A tryptophan on a strand of the target, a bacterial cyclophilin-like domain-containing protein, offered its broad ring to a 76-residue minibinder with two helices. Around it lay charged strand residues and loops bearing serines and a tyrosine.

Target sequence: MWMTVGERRFAITLANNEATRAFAATLPLTLDMEDLHGNEKKKELPEALPTSESRPGTIRNGDLMLWGSRTVVIFYKTFDSAYSYTRLGRVDDPTGLAQALGSGDVRVMFSQ

Starting binder sequence: RRRREIRREARQLRRHEAGLRDEIRRSARNVRRARASGASPAKRRKLAKDLANALGNLAILLAYMFVFFFQNFVLQ

Modelled complex:
């Protein structure tokens, strides 16, 4: 799967679960994502995805997660978290990801 | 400015809380349906775990929001 931000493209390896299959079925998908805490961009989907939550302990730069059942989150920093998420995937090489996403709201496209 | 960013974060946290309370309501309904329909033990365990995870996330979020509010509107 690919995540495109402006002129940058990031390859994503999807996790193997029902949520990722449901998410992949919605591609191509463009989201106008909001920044939160300077470590993530997020957007609520119009329909809930099936969930399989676990606690990662540590969120890593490039993690693609589902918060609750509707919120797609791309993380661009590494930090400890007590929250549970459903894992959707991970950016293979997150070099330059934070810079590409920028400090505000950002349009992100997900495609096969 | 910093105050505009604080208000923006407060709105986002309130949306996160509302979304999570909605998830909890849906998860609780799923547990009830599984009991009523005689779903397998594995399915009932999975649904109970989903509900427990959502409740845990709410507890963590409320604790964060309390500190956030205290720091930004009480201590300044």
């Amino acid at each position: 799967m690919w995540m495109t931000v402006g002129e940058r493209r990031f390859a994503i390896t999807l996790a193997n679960n029902e949520a990722t299959r449901a998410f992949a079925a919605t591609l191509p998908l463009t989201l106008d994502m909001e920044d939160l805490h300077g470590n993530e961009k997020k957007k609520e989907l119009p329909e809930a995805l099936p969930t399989s939550e676990s606690r990662p302990g540590t969120i890593r730069n490039g993690d693609l997660m589902l918060w609750g059942s509707r919120t797609v989150v791309i993380f661009y920093k590494t930090f400890d978290s007590a929250y549970s998420y459903t894992r959707l995937g991970r950016v293979d090489d997150p070099t330059g990801l934070a810079q590409a996403l920028g400090s505000g709201d950002v349009r992100v496209m997900f495609s096969q | 400015r910093r105050r505009r960013e604080i208000r923006r974060e407060a709105r986002q946290l309130r949306r996160h809380e509302a979304g999570l309370r909605d998830e909890i309501r849906r998860s609780a309904r799923n547990v009830r349906r599984a009991r009523a329909s005689g779903a397998s033990p594995a399915k009932r365990r999975k649904l109970a775990k989903d509900l427990a995870n959502a409740l845990g996330n709410l507890a963590i979020l409320l604790a964060y929001m309390f500190v956030f509010f205290f720091q930004n509107f009480v201590l300044q």

The binder's first helix ran past target E34, K42 and the tryptophan, W67, while the second lay against the target loop holding A82, Y83 and S84. Each mutant was made from the current lead, initially the starting design, and compared with it. All structures and binding effects described here came from computation rather than measurement.

## Mutant 1: H16Y and N57K

Binder H16, on the first helix, rested against target K42. Binder N57, on the second, touched target W67, Y83 and S84 and hydrogen-bonded to the S84 backbone. Replacing both brought a large predicted loss, and the mutant could not be placed reliably on the target. Either larger side chain may have fitted poorly, but their effects could not be separated.

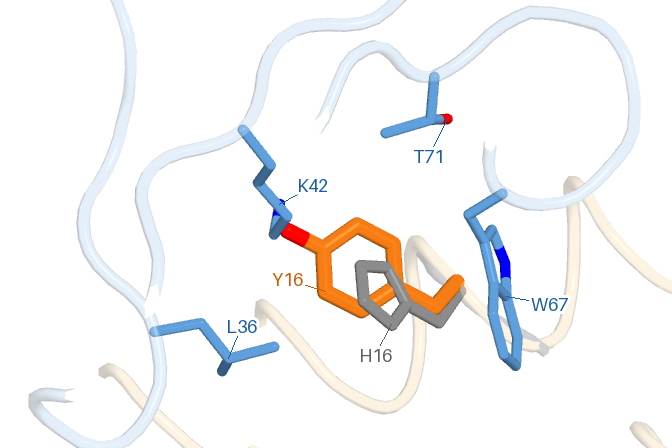
H16Y overlaid on the lead's pose, with the old side chain gray, the new one orange, and target L36, K42, W67 and T71 blue. Throughout, dashed lines are the polar contacts of just the one model drawn; some don't hold up in repeat predictions, and the text doesn't count them.

## Mutant 2: R15A

In the binder's first helix, R15 formed a salt bridge with target E34 but also sat near the like charge of target K42. With alanine there, predicted binding was essentially unchanged, and the lead stayed. A15 made no lasting contact, while binder R11 took up a salt bridge with target E34, which probably offset the one removed.

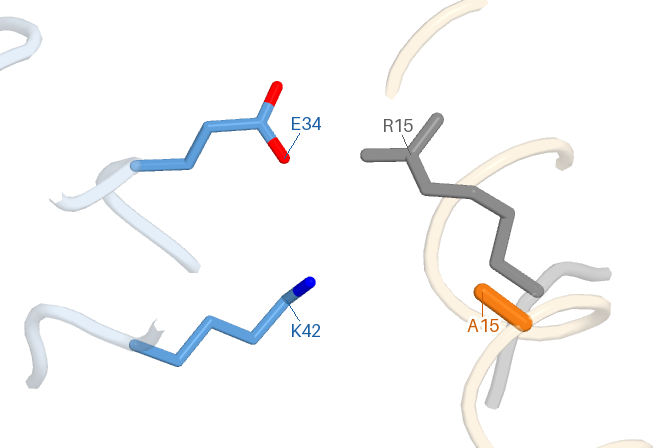
R15A beside target E34 and K42.

## Mutant 3: I60Q

Binder I60, on the second helix, lay against target A82 and Y83. The glutamine mutant ranked far lower and had no well-defined placement. A methyl group and an aromatic ring offer a largely nonpolar surface, which likely suited isoleucine better than a polar amide.

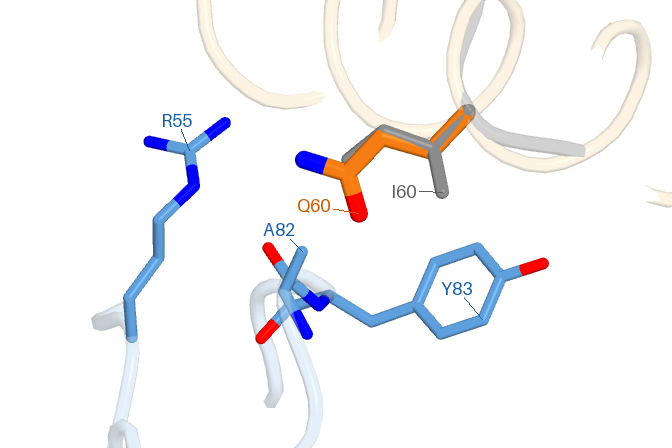
I60Q superimposed on the lead's pose, near target R55, A82 and Y83.

## Mutant 4: G19N

G19, in the binder's first helix, had no consistent contact with the target. Asparagine produced a predicted gain, and this mutant became the current lead. N19 only grazed target E44, and binder E9 stopped packing against target H37, so the contacts explained little. Replacing a flexible glycine may have steadied the helix.

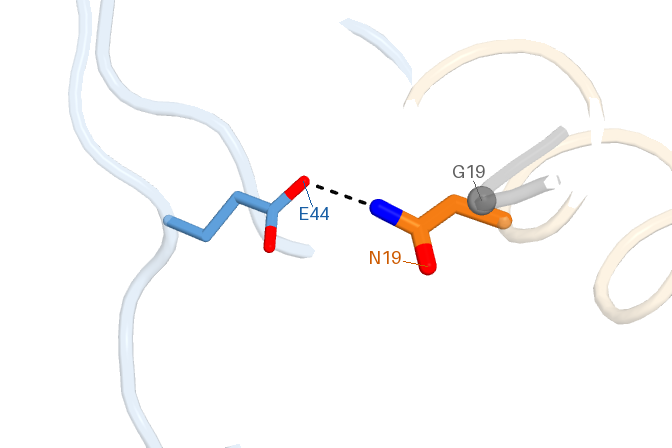
G19N with target E44.

## Mutant 5: Y64M

On the binder's second helix, Y64 leaned on target H37 and hydrogen-bonded to it. The modelled interaction got weaker with methionine, so tyrosine stayed. M64 settled against target Y83 instead, and binder E9 also lost its hydrogen bond to target H37. The new nonpolar contact apparently did not repay the lost polar ones.

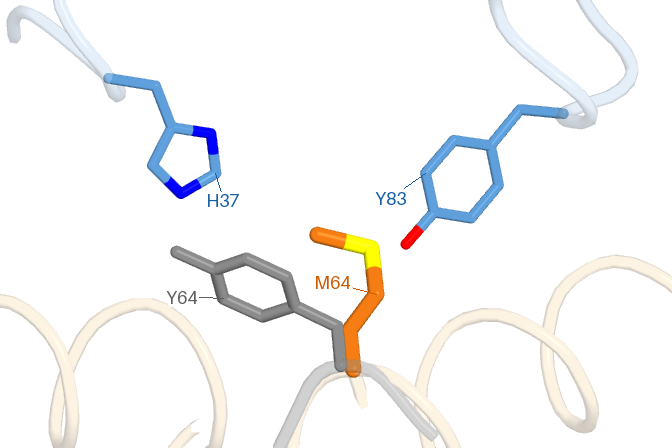
Y64M with target H37 and Y83.

## Mutant 6: I60D

Aspartate replaced binder I60, the side chain covering target A82 and Y83. The mutation was predicted to diminish binding sharply, and no dependable pose emerged. Aspartate is short, charged and a poor helix former, so it probably gave up nonpolar packing while being costly to strip of water.

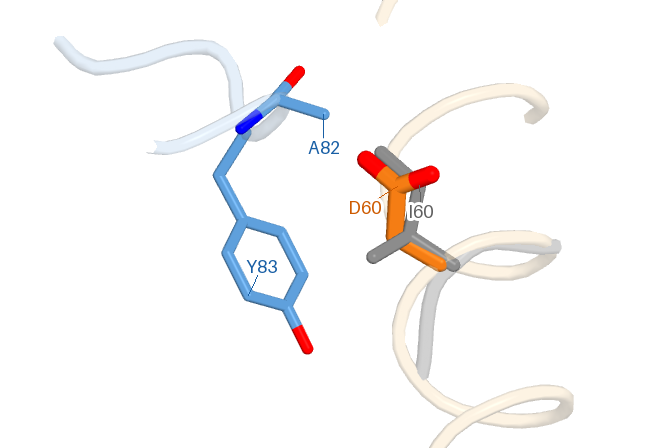
I60D laid onto the lead's pose beside target A82 and Y83.

## Mutant 7: N57I

In the current lead, binder N57 nestled against target Y83 and S84 and kept its hydrogen bond to the S84 backbone. Isoleucine in its place ranked far lower. The binder's position became uncertain, plausibly because isoleucine, although similar in size, has no side-chain group able to make that bond.

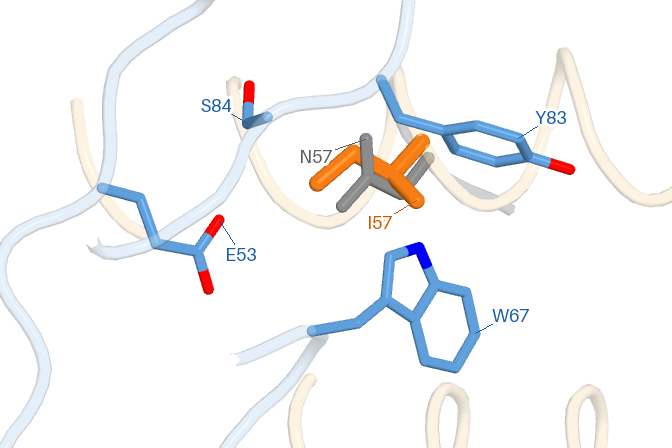
N57I overlaid on the lead's pose among target E53, W67, Y83 and S84.

## Mutant 8: I60E

Glutamate took the place of binder I60 opposite target A82 and Y83. A large predicted loss followed. E60 still lay against both residues, showing that a contact can persist while its chemistry changes. As with glutamine and aspartate, the likely cost was a polar group on a surface better matched by hydrocarbon.

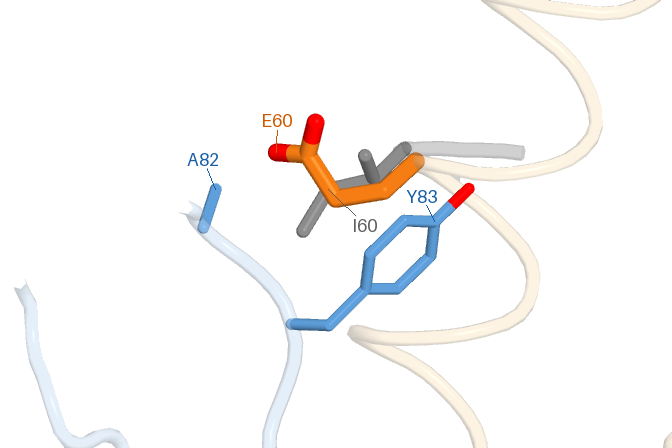
I60E with target A82 and Y83.

## Mutant 9: Q12S and N57E

This mutant shortened binder Q12, which touched target K42 from the first helix, and put an acid at binder N57, the partner of the target S84 backbone. The modelled interaction got much weaker, with no trustworthy arrangement of the complex. Glutamate may have disrupted the backbone bond and been repelled by nearby target E53, although Q12S could also have contributed.

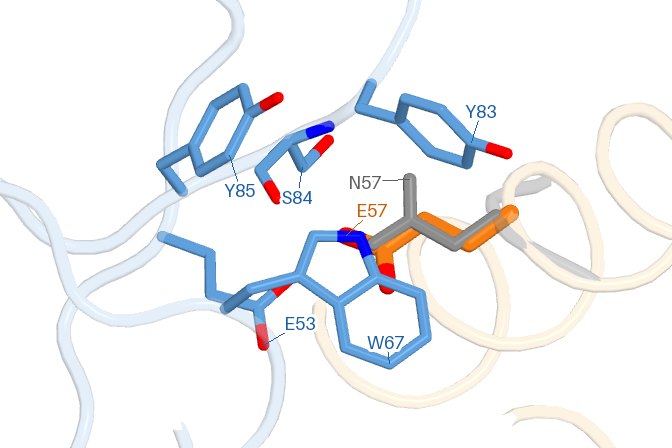
N57E superimposed on the lead's pose, with target E53, W67, Y83, S84 and Y85.

## Mutant 10: N57Q

Glutamine lengthened binder N57 by one methylene at its contact with target Y83 and S84, while retaining the amide. This was predicted to diminish binding greatly, and the pose was left unresolved. An amide alone was evidently insufficient: it probably had to sit at asparagine's distance from the helix to meet the target backbone.

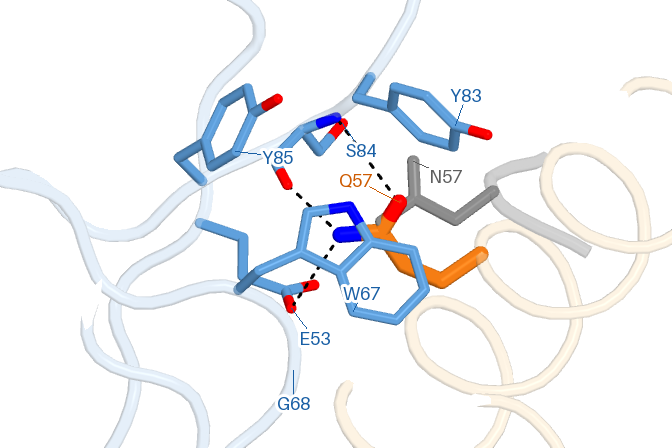
N57Q amid target E53, W67, G68, Y83, S84 and Y85.

## Mutant 11: N57V

Valine, compact and branched, was substituted for binder N57 where it bonded to the target S84 backbone. The mutant ranked far below the current lead and gave no convincing placement. Since even a small residue fared this way, excess bulk seemed a less general explanation at this position than loss of a precisely placed hydrogen bond.

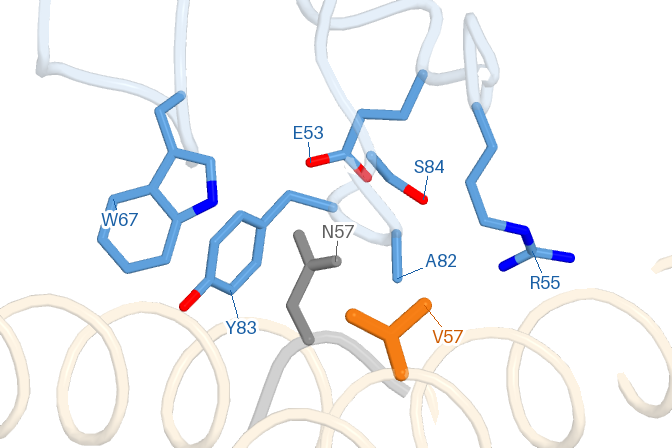
N57V near target E53, W67, Y83 and S84.

## Mutant 12: E23M and Y64E

Binder E23, on the first helix, touched target G68 and sat close to the like charge of target E53. Binder Y64 was hydrogen-bonded to target H37. Together, the two mutations were predicted to boost binding, and both joined G19N in the current lead.

M23 spread across target T51, G68 and S69, while E64 rested on target Y83 and hydrogen-bonded to it. Methionine plausibly relieved repulsion and fitted the loops more closely, and glutamate supplied a bond that methionine at position 64 had lacked. Neither mutation was tested alone, so the credit belonged to the pair.

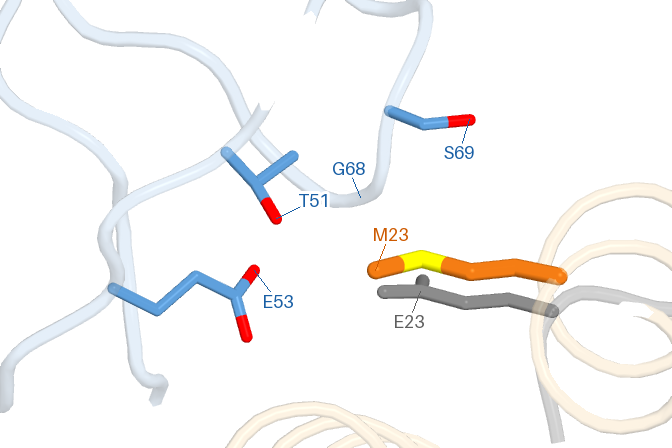
E23M with target T51, E53, G68 and S69.

## Mutant 13: K46S

From the binder's second helix, K46 donated a hydrogen bond to the backbone of target T51. Serine caused a large predicted loss, and the complex could not be modelled with confidence. Its side chain was probably too short to span the gap, and removing a positive charge may also have mattered.

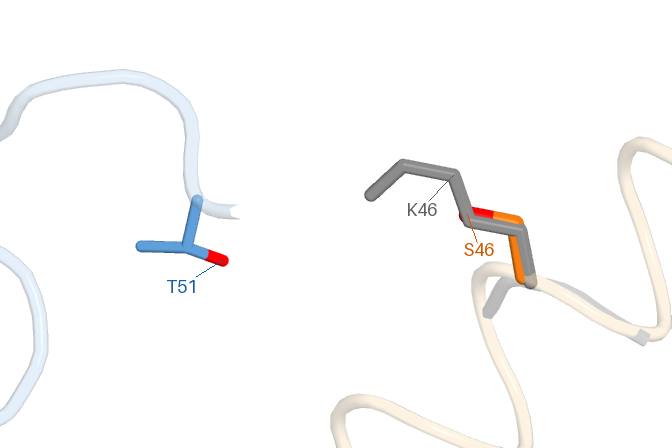
K46S laid onto the lead's pose next to target T51.

## Mutant 14: N19D

Binder N19, which only brushed target E44, was exchanged for the similarly shaped but charged aspartate. The modelled interaction got stronger, making this mutant the current lead.

D19 tucked against target S69 and hydrogen-bonded to both its side chain and its backbone. A carboxylate can accept bonds from a hydroxyl and a backbone NH at once, which likely suited this loop. Meanwhile, binder R15 left target E34 and the like-charged K42, and binder H16 lost a hydrogen bond to that lysine, so the outcome may have reflected a wider rearrangement.

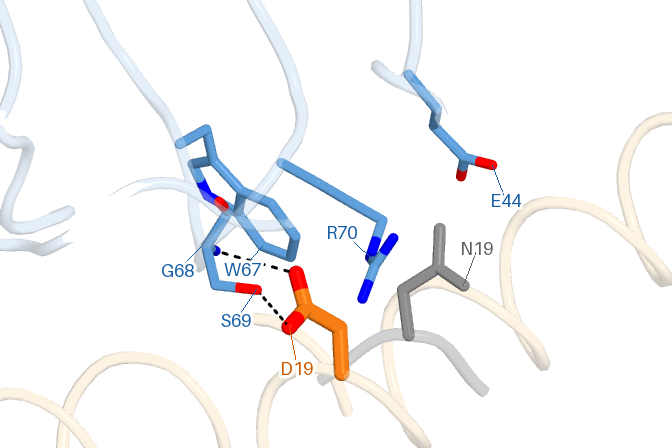
N19D with target E44, W67, G68, S69 and R70.

## Mutant 15: L20F

L20, on the binder's first helix, sat against target W67. Phenylalanine ranked about level with it and was not carried forward. F20 reached target G68 and Y83 as well as W67, and binder M23 and N57 picked up contacts with target E53. However, binder H16 lost contacts with target K42 and E44, and binder N53 no longer packed against target E53. The larger ring seemed to trade one set of interactions for another.

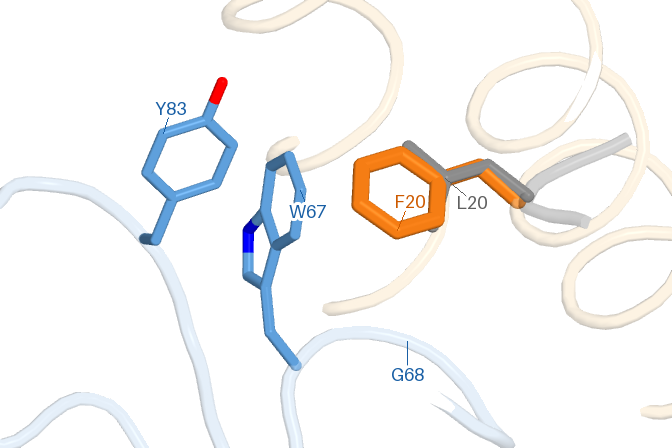
L20F beside target W67, G68 and Y83.

## Mutant 16: R8D and K49E

Two binder charges were reversed: R8, on the first helix, which by now formed a salt bridge with target E34, and K49, on the second, which skimmed target E53. Predicted binding hardly moved, and the lead was retained. Neither acid held a stable contact; binder N57 gained a hydrogen bond to target E53, and binder H16 came away from target K42. Both mutated sites were probably exposed enough for water to screen their charges.

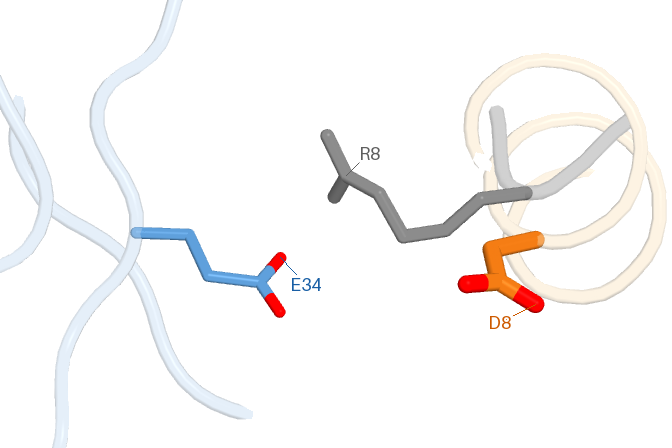
R8D with target E34.

## Mutant 17: R15H

In the current lead, binder R15 formed a salt bridge with target E44. Histidine gave a predicted loss. H15 scarcely reached that glutamate, binder H16 lost its hydrogen bond to it, and binder M23 slipped off target T51. A shorter, mostly neutral side chain likely could not replace the ion pair. Alanine had been tolerated earlier, but in a lead where the arginine had a different partner and binder R11 could stand in.

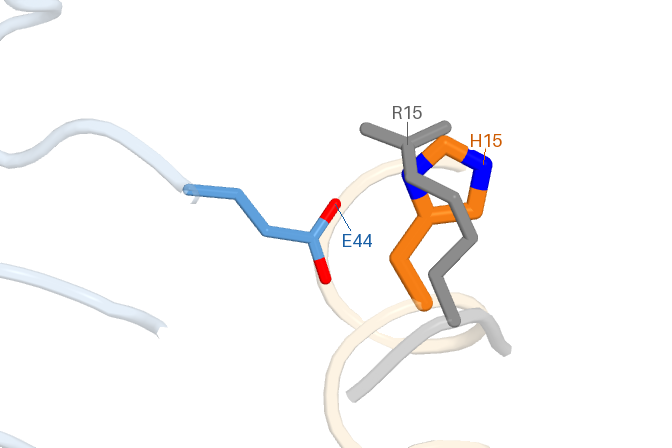
R15H next to target E44.

## Mutant 18: I60W and E64F

Aromatic rings replaced binder I60, which covered target A82 and Y83, and binder E64, which hydrogen-bonded to target Y83. The pair ranked far lower than the current lead. W60 kept the same partners, F64 turned to target H37, and binder H16 lost its bond to target E44, although binder Q12 and D19 gained some packing. Tryptophan may have been too bulky, or the lost hydrogen bonds too costly; this mutant could not distinguish the two.

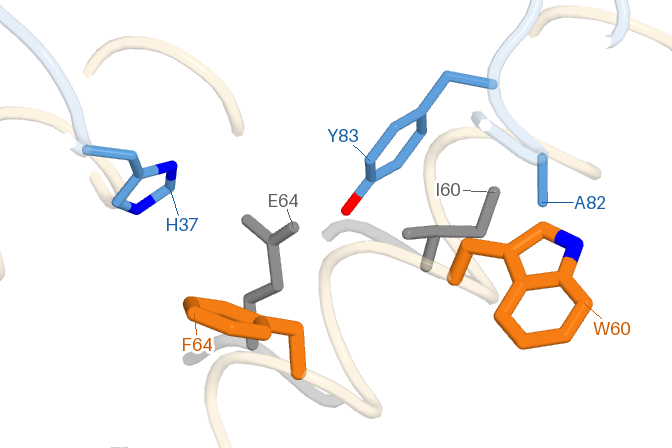
I60W and E64F with target H37, A82 and Y83.

## Mutant 19: N57F

Phenylalanine replaced binder N57 at its contact with target Y83 and the S84 backbone. The predicted loss was large, and no reliable binding geometry was found. Despite having aromatic neighbours on the target, the ring probably lacked room, and it could not supply asparagine's hydrogen bond.

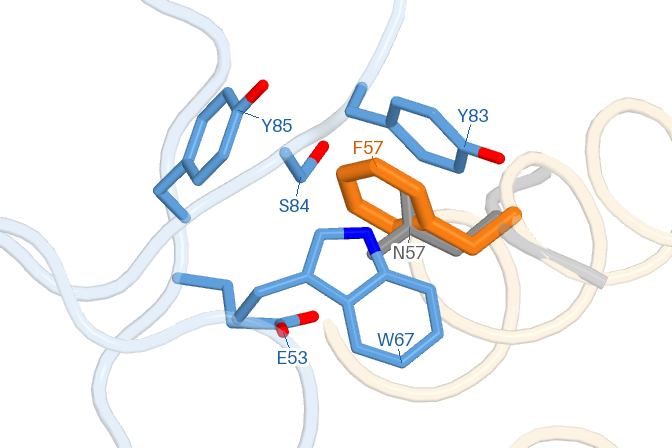
N57F overlaid on the lead's pose among target E53, W67, Y83, S84 and Y85.

## The final design

Mutant 14 was the best overall and ranked far higher than the start, with a confidently predicted interface. It differed from the starting binder by G19D, reached by way of asparagine, together with E23M and Y64E.

Final binder sequence: RRRREIRREARQLRRHEADLRDMIRRSARNVRRARASGASPAKRRKLAKDLANALGNLAILLAEMFVFFFQNFVLQ

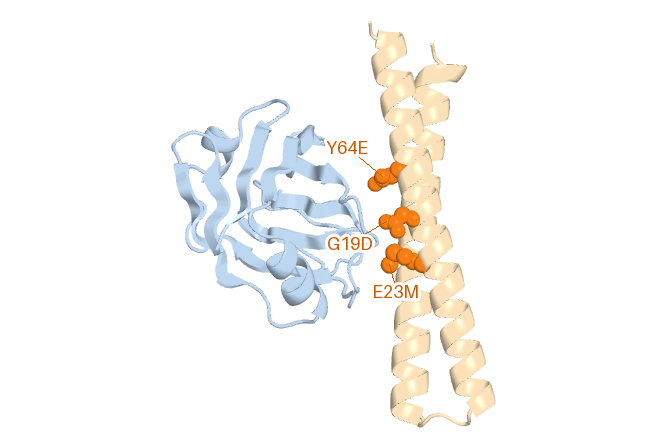
The whole final complex, with the target pale blue, the binder pale orange and the side chains that differ from the start as orange spheres.

## What the predictions favored

On the binder's second helix, the predictions favored asparagine at 57, bonded to the target S84 backbone, and a medium-sized nonpolar residue, isoleucine, at 60 against target A82 and Y83. Lysine was strongly preferred to serine at binder position 46, although its bond to target T51 was not among the final contacts. Binder N53 bonded to target E53 and S84, and binder L61 met target W67, but neither was varied.

On the first helix, they favored aspartate at 19 for target S69, arginine over histidine at 15 for target E44, and a hydrophobic residue at 20 for target W67, where leucine sufficed. Binder H16 touched target K42, E44 and W67, though it was never mutated alone. Methionine at 23, against target T51, G68 and S69, was favored jointly with glutamate at 64, bonded to target Y83. The charges at binder positions 8 and 49 could be reversed together with little predicted effect.

The changes to avoid, according to the predictions, were replacing binder N57, even with glutamine, placing polar or acidic side chains at 60, shortening K46 to serine, swapping tyrosine for methionine at 64, and combining tryptophan at 60 with phenylalanine at 64.